# Designing a minibinder for an MPN domain

How can a small protein cover an oily patch while satisfying the positive charges beside it? This site combines exposed leucines and isoleucines with an arginine and a lysine, so a binder has to match both shape and charge. The target is the MPN domain of the UPF0758 protein NT01CX_1687 from Clostridium novyi. All structures and outcomes here come from computer prediction, not laboratory measurement.

Target sequence: IIKSPGDVAGLVMEEMKYFKEEHLRVIMLNTKNIVISCKDVSIGSLNSAIVHPREVFCEALKKNSASIVICHNHPSGDPTPSSEDINVTKRLKQCGIILGINLLDHLIIGHSNYISLKEKNIL

Starting binder, 68 residues: SREARDYRILKAFVEDVAEGRFLTAEDIERFVAMFQRLRRRGYSRFAAGLIVVRAMDRLGERKAAARQ

Computed backbone of the complex, before any changes:
């Protein structure tokens, strides 16, 4: 059961902190905040890659997800959000509102720590 | 207006799904209309979205098969 950003970080941190490229992972939750599925939906090497809402929400719909949390790593090890990270988060939140799938948080994974955009009042 | 903003977001999502399935602009218009009709008929946002995405998948599969 996911009760906090730390619970999500505990699921993904040890793997994602070692990724050499940016990966975006979708954590799909039911109405009781139990993880029902996880999927890596994007690997971007430069800012030219656009996060595709279809990769997030088509799977979330098909898995009957009530909500999602997204996680992505910064290969640099510095989890400080970029402006693109914030813009992507806002776009995905809007899509979730239209589709009835709540985006609960976006975690940015560094080497030794993470940042929750919900805790930063960005989300 | 809120309705215009919601329409733009819905259309953008359908366009994104259509691109990944190589569907046409006419297909996009039909699926946006389908979502809206389902919503007017009382389907939840989730149910309408799932129905539309599944319909787009099926059409994309048919078109891919026809190209072979």
């Amino acid at each position: 059961i996911i009760k906090s950003p730390g619970d999500v970080a505990g699921l993904v941190m040890e793997e994602m902190k070692y990724f050499k490229e940016e990966h975006l992972r979708v954590i799909m939750l039911n109405t009781k905040n139990i993880v029902i599925s996880c999927k890596d939906v994007s690997i971007g090497s430069l800012n030219s890659a656009i996060v595709h809402p279809r990769e997030v929400f088509c799977e979330a719909l098909k898995k009957n997800s009530a909500s999602i949390v997204i996680c992505h790593n910064h290969p640099s090890g510095d989890p400080t959000p970029s402006s693109e990270d914030i813009n992507v988060t806002k776009r995905l939140k809007q899509c979730g509102i239209i589709l009835g799938i709540n985006l609960l948080d976006h975690l940015i994974i560094g080497h030794s720590n993470y940042i929750s955009l919900k805790e930063k009042n960005i989300l | 207006s809120r309705e215009a903003r919601d329409y733009r977001i819905l259309k953008a999502f359908v366009e994104d799904v259509a691109e990944g399935r190589f569907l046409t602009a006419e297909d996009i218009e039909r699926f946006v209309a389908m979502f809206q009709r389902l919503r007017r008929r009382g389907y939840s946002r989730f149910a309408a979205g799932l129905i539309v995405v599944r319909a787009m998948d099926r059409l994309g599969e048919r078109k891919a098969a026809a190209r072979q």

The binder's first helix lies against target I98 and L99 and offers two acids to target R54. Its third helix runs past target L61 and K62. Each design is built on and compared with the best one so far, called the parent.

## I9T and F31G

Do I9T and F31G sacrifice predicted binding strength? Yes, a great deal of it, and the starting binder remains the parent.

Binder I9, in the first helix, rests against target Q94 and I98, while F31, in the second, has no lasting target contact. The design cannot be placed reliably. Threonine offers I98 less hydrocarbon and glycine can loosen a helix, so either could contribute.

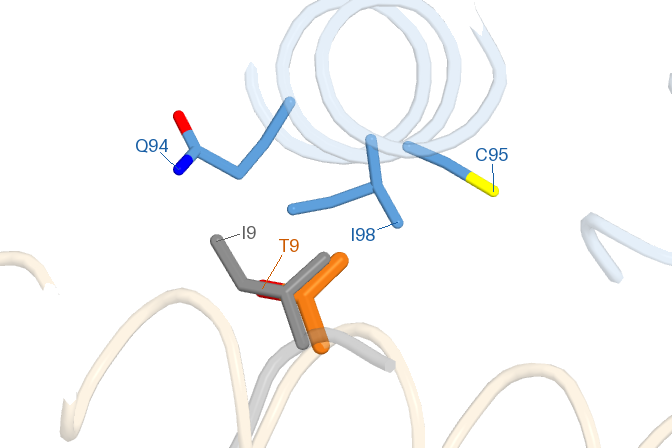
I9T near target Q94, C95 and I98, with the old side chain gray, the new one orange and target residues blue. Only one of the repeated predictions is pictured each time, with dashes for its possible hydrogen bonds; some don't hold up in repeat predictions, and the text doesn't count them.

## F31G and F46H

How would you characterise the impact of F31G and F46H on the bound state? Its predicted stability is essentially unaltered, so the parent stays.

Binder F46, in the third helix, lies against target L61, N64 and I101 and forms a backbone hydrogen bond with L99. Histidine keeps all this and adds a hydrogen bond to the backbone of target L61. Binder F35 gains contact with target I98, V17 loses target C58, and position 31 still makes no steady contact. Gains and losses may cancel.

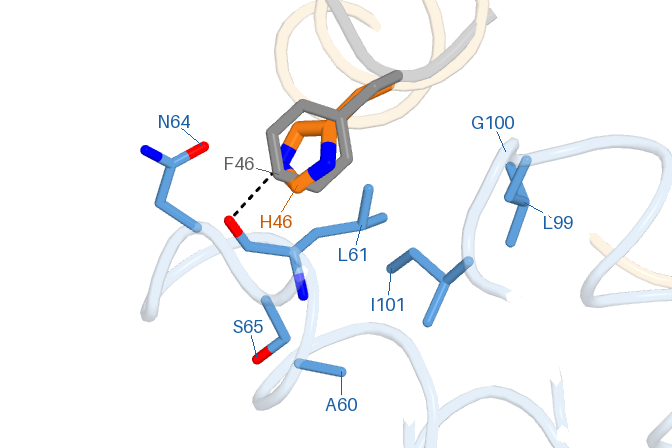
F46H among target L61, N64, L99 and I101.

## D16Y and E19Y

True or false: the D16Y and E19Y design is expected to outbind the parent. False, it is predicted to fall far short.

Both first-helix acids form salt bridges with target R54, and binder D16 also hydrogen-bonds to target H52 and the R54 backbone. With two tyrosines, no dependable binding mode emerges. Bulky neutral rings probably cannot replace this charge pairing.

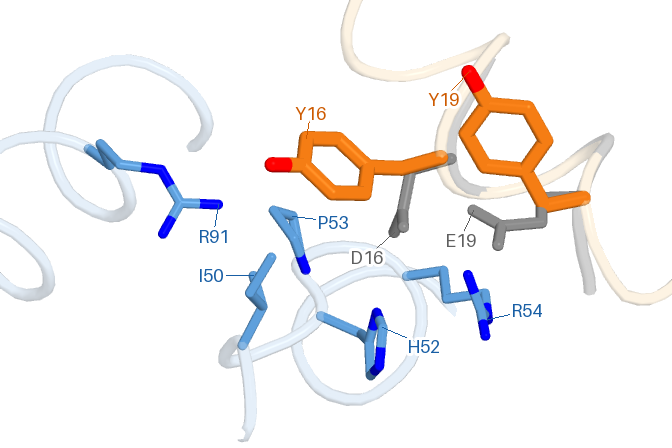
D16Y and E19Y laid onto the parent's pose, near target H52, P53 and R54.

## F13Y and D57V

Is the F13Y and D57V design predicted to improve on the parent? No, it is a large step backward.

Binder F13, in the first helix, nestles among target P53, F57, C95 and L99, and D57, in the third, pairs with target K62. The new complex is too uncertain to read. Tyrosine may push a hydroxyl into a nonpolar pocket, while valine cannot form the salt bridge.

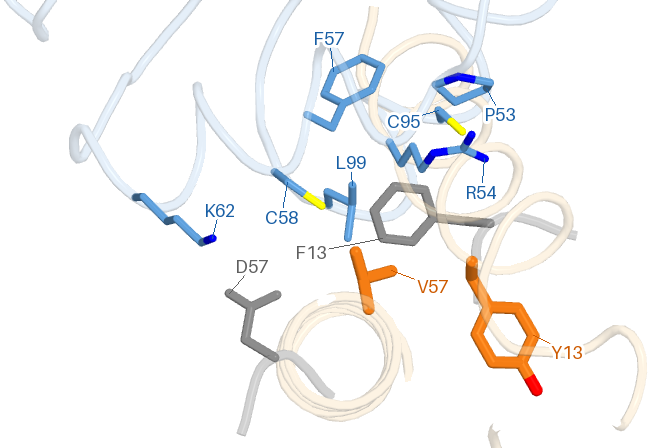
F13Y and D57V laid onto the parent's pose, near target P53, F57, K62, C95 and L99.

## L10D and D16G

Do L10D and D16G cost binding strength? Yes, the predicted loss is large.

Binder L10 helps cover target I98 from the first helix, and D16 holds target H52 and R54. No trustworthy arrangement is found afterward. Aspartate is a poor chemical match for isoleucine, and glycine removes the carboxylate at 16, so both replacements are suspect.

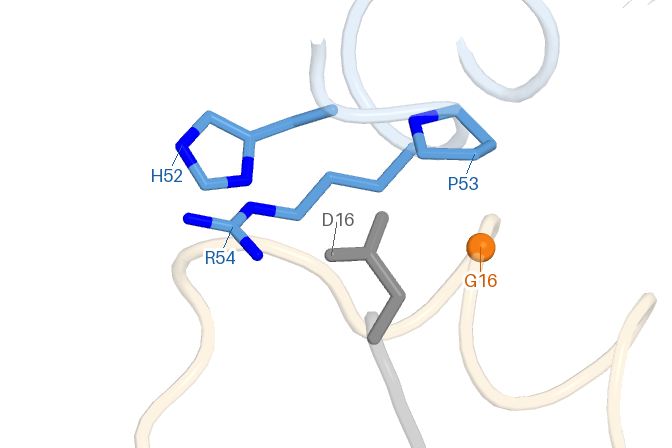
D16G laid onto the parent's pose, beside target H52, P53 and R54.

## I9V and E19A

What do I9V and E19A do to the bound state? They are predicted to destabilise it severely.

Valine trims one carbon from the binder side chain touching target Q94 and I98, and alanine removes an acid paired with target R54. The binder's position becomes uncertain. The lost charge is the larger chemical change, but its effect cannot be separated from the trimming.

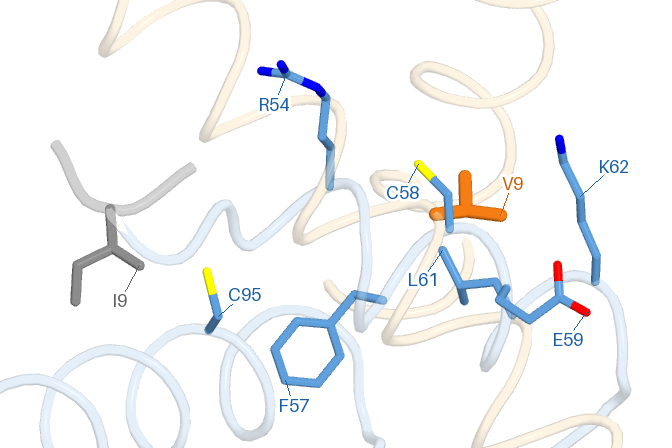
I9V laid onto the parent's pose, with target residues including F57, C58, L61 and C95.

## F35Y and R45W

True or false: the F35Y and R45W design should bind better than the parent. False, it is predicted to do far worse.

Binder F35, in the second helix, only grazes target I98 and L99. R45, in the third, stretches along target I98, L99 and G100 and hydrogen-bonds to the I97 backbone. The design yields no convincing complex. A rigid tryptophan may fit poorly where flexible arginine lies, although the added hydroxyl at 35 could also interfere.

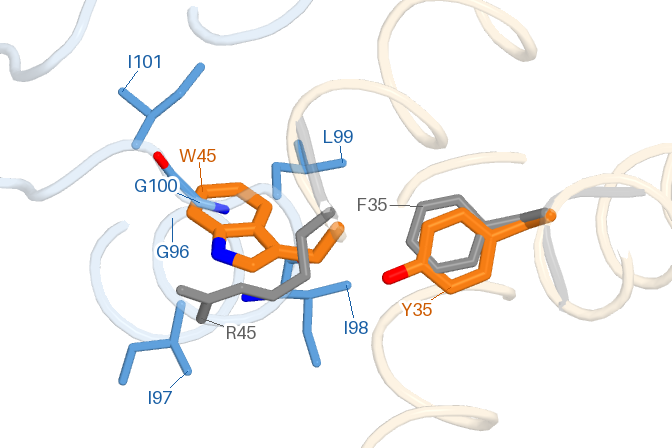
R45W and F35Y laid onto the parent's pose, near target I97, I98, L99 and G100.

## R21L and F46H

Against this target, is the R21L and F46H design a predicted improvement? Yes, and it becomes the parent, carrying both replacements forward.

Binder R21, in the first helix, sits near the like charge of target K62. Leucine makes no steady contact but removes that potential repulsion. H46 again keeps the phenylalanine's contacts and adds a hydrogen bond to the target L61 backbone. Since F46H only ties when paired with F31G, charge relief may be what helps, though G31 could have masked a benefit from histidine.

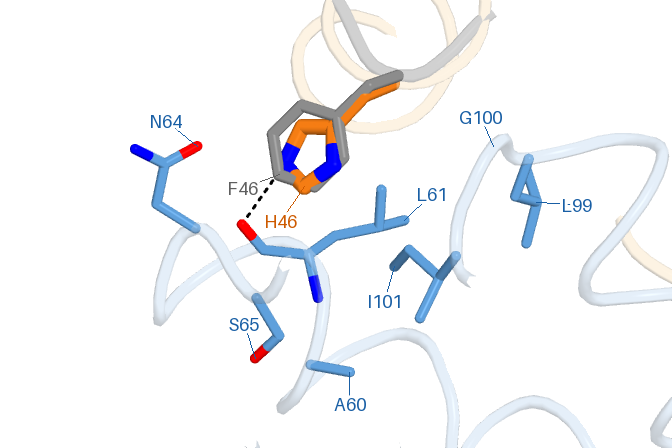
F46H beside target L61, N64, L99 and I101.

## I9Y and G20D

Do I9Y and G20D give up predicted binding strength? Yes, plainly, and the parent is kept.

Binder Y9 still touches target Q94 but loses I98. Further along the first helix, G20 only brushes target R54, whereas D20 lies against it and forms a salt bridge. Binder V17 meanwhile loses its contact with that arginine. The extra ion pair apparently does not repay the lost packing.

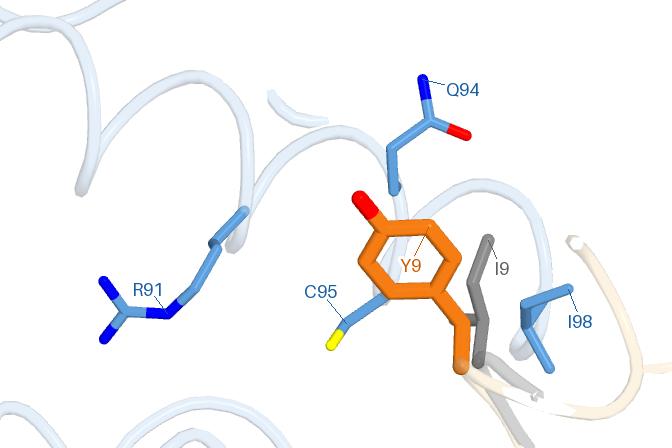
I9Y near target R91, Q94, C95 and I98.

## D16E and L50F

How does the bound state respond to D16E and L50F? It is strongly destabilised in the prediction.

Binder E16 abandons the aspartate's bonds to target H52 and R54, instead touching P53 and pairing with R91. In the third helix, F50 meets target L61 and K62 as leucine does. Binder F35 gains target I98, but D6 loses it, H46 loses its bond to the target L61 backbone, and D57 loses its salt bridge. The longer acid, the larger ring or both seem to shift the binder's seating.

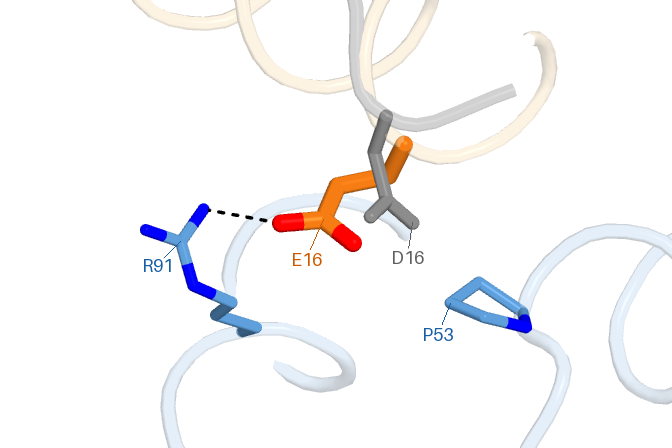
D16E near target P53 and R91, with the parent laid onto the new pose.

## R45Y and H46R

True or false: the R45Y and H46R design is predicted to outperform the parent. False, it trails by a wide margin.

In the parent, these binder neighbours cover target I98 to I101 and bond to backbone atoms of I97, L61 and L99. Their replacements leave the binding mode unresolved. A ring at 45 and a long cation at 46 may reverse the shapes this surface accommodates.

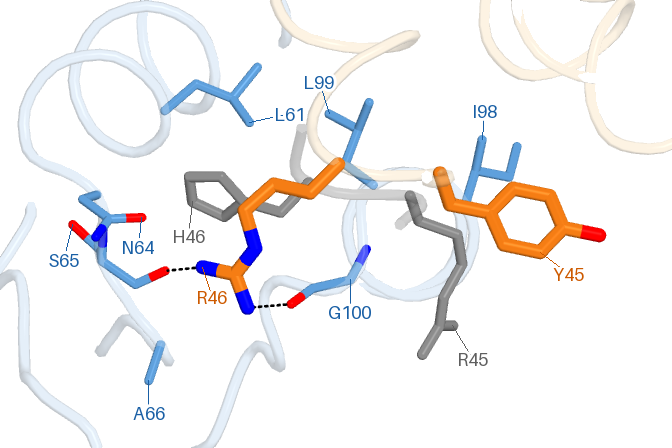
H46R and R45Y near target L61, N64, I98, L99 and G100.

## F22R and R54L

Would you expect the F22R and R54L design to improve on the parent? Yes, it is predicted to bind better, and both replacements pass into the new parent.

Binder position 22, in a loop, has no steady target contact before or after. The binder's own R54, in the third helix, only skims target K62, as does L54. Binder R45 even loses its hydrogen bond to target I97, so the contacts do not explain the gain. Removing another positive charge near K62 is one possible reason.

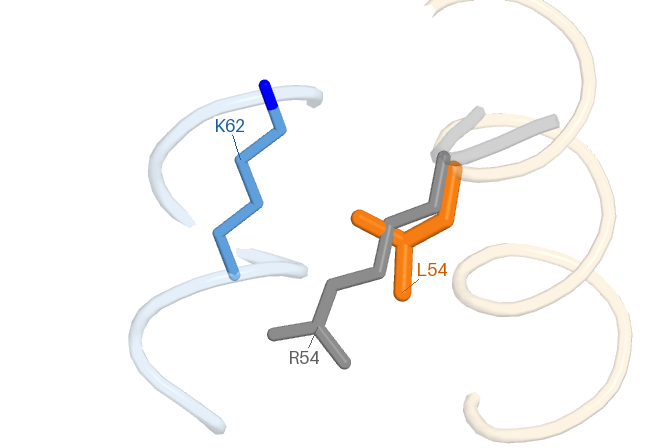
The binder's R54L replacement beside target K62.

## D6V and E19Q

Is predicted binding strength sacrificed by D6V and E19Q? Yes, heavily.

Binder V6, in the first helix, touches target I98 as aspartate does. Neutral Q19 trades the salt bridge with target R54 for a hydrogen bond to H52. Binder D16 also loses its salt bridge and packing with that arginine, and L10 loses target I98. Binder R45 and H46 gain hydrogen bonds to target I97 and N64, which apparently cannot offset losing both ion pairs.

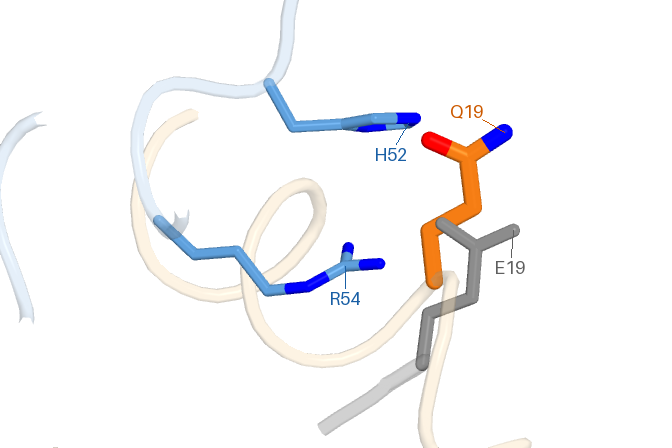
E19Q beside target H52 and R54.

## D6E and F13I

How would you describe the effect of D6E and F13I on the bound state? It is predicted to be far less stable.

Binder D6 borders target I98, and F13 occupies the pocket lined by target P53, F57, C95 and L99. The design finds no credible placement. Isoleucine is nonpolar but may lack the ring's reach and flat shape, although the longer acid at 6 could share the blame.

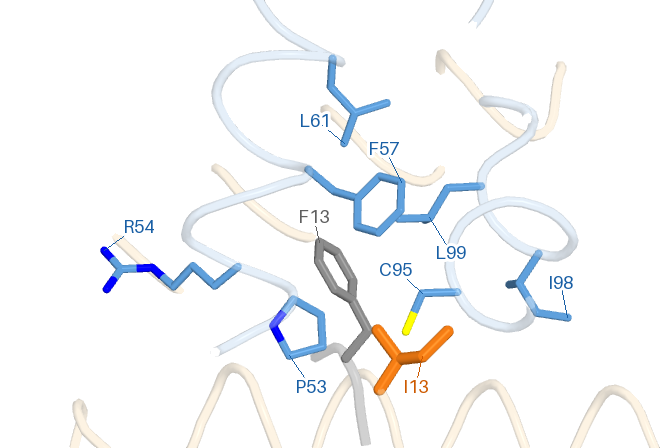
F13I near target P53, F57, C95 and L99.

## V17T and L54I

True or false: the V17T and L54I design beats the parent in predicted binding. False, it does much worse.

Binder V17 sits against target R54 and C58, which T17 scarcely reaches, and I54 loses the leucine's faint touch on target K62. Binder E19 loses its salt bridge, despite gains for F13 with target C58 and R45 with the target I97 backbone. Swapping a methyl for a hydroxyl may unsettle the packing beside target R54, and the branched isoleucine could also strain its helix.

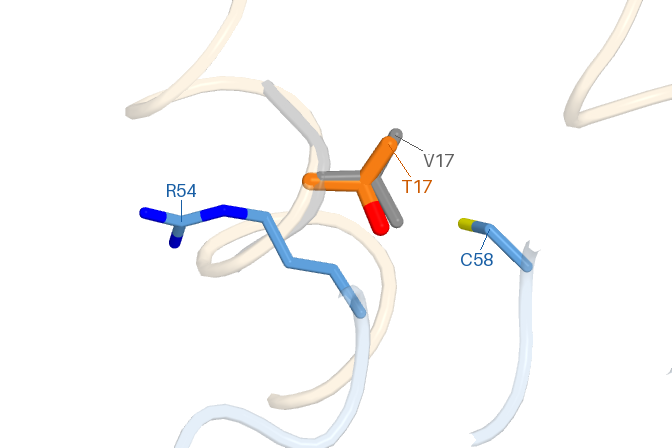
V17T beside target R54 and C58.

## D6E and R45E

Does the prediction make the D6E and R45E design an improvement? No, it is a major step back.

Binder E6 keeps contact with target I98. E45 retains target I98 and L99 but loses G100, while H46 gains a hydrogen bond to target N64. These small changes hardly explain so large a drop. A negative side chain may be unwelcome near the target's backbone carbonyls here, but D6E is not cleared.

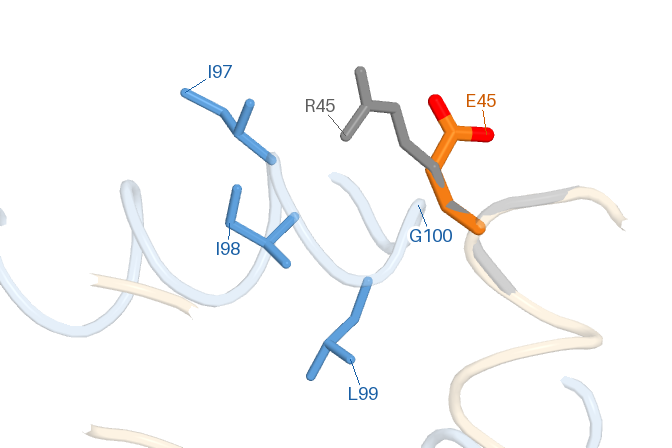
R45E near target I97, I98, L99 and G100.

## E19D and D57L

Do E19D and D57L sacrifice binding strength? Yes, the computed loss is large, and neither is kept.

Binder D19 retains its charge but only grazes target R54, and L57 replaces the salt bridge to target K62 with glancing contact at C58 and K62. Binder D16 loses packing on target H52, while R45 regains its bond to target I97. Losing two ion pairs, one through length and one through charge, is the likely cause.

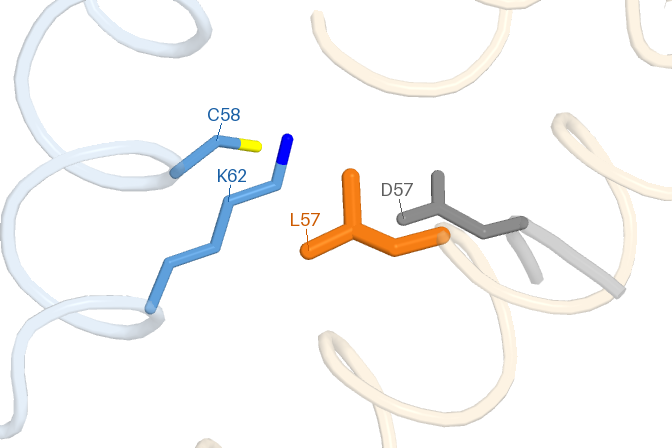
D57L near target C58 and K62.

## What this target wants from a binder

The best design carries R21L, F22R, F46H and R54L. It has a confidently modelled interface and is predicted to bind far better than the starting binder.

Final sequence: SREARDYRILKAFVEDVAEGLRLTAEDIERFVAMFQRLRRRGYSRHAAGLIVVLAMDRLGERKAAARQ

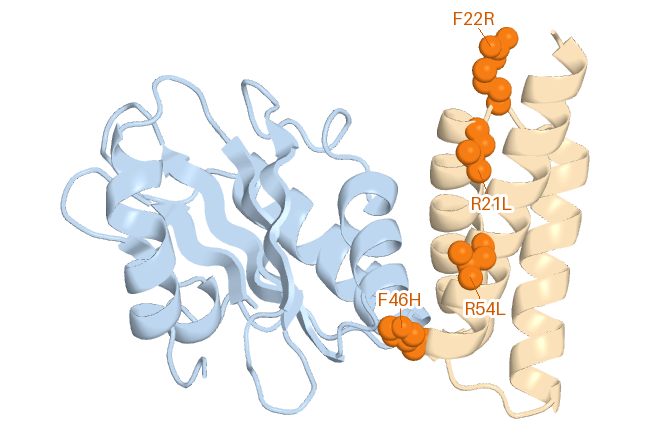
The final complex, with the target pale blue, the binder pale orange and side chains that differ from the start as orange spheres.

Because replacements come in pairs, each position's preference is an inference. The predictions favor a nonpolar core, with binder F13 in the pocket by target F57, I9 and L10 over target I98, and V17 against target R54 and C58. Binder D6 borders target I98, while L50 and the unvaried V53 extend the packing to target L61 and C58.

Around this core, they favor acids of the right length: binder D16 and E19 for target R54, and D57 for target K62. They also favor a long, flexible arginine at binder 45 and a ring at 46, where histidine adds a hydrogen bond to the target's backbone.

The predictions argue against neutralising or resizing those three acids, putting polar groups in the core, and placing rings or an acid at binder 45. Both improved designs drop an arginine near target K62, so positive charge there also seems best avoided.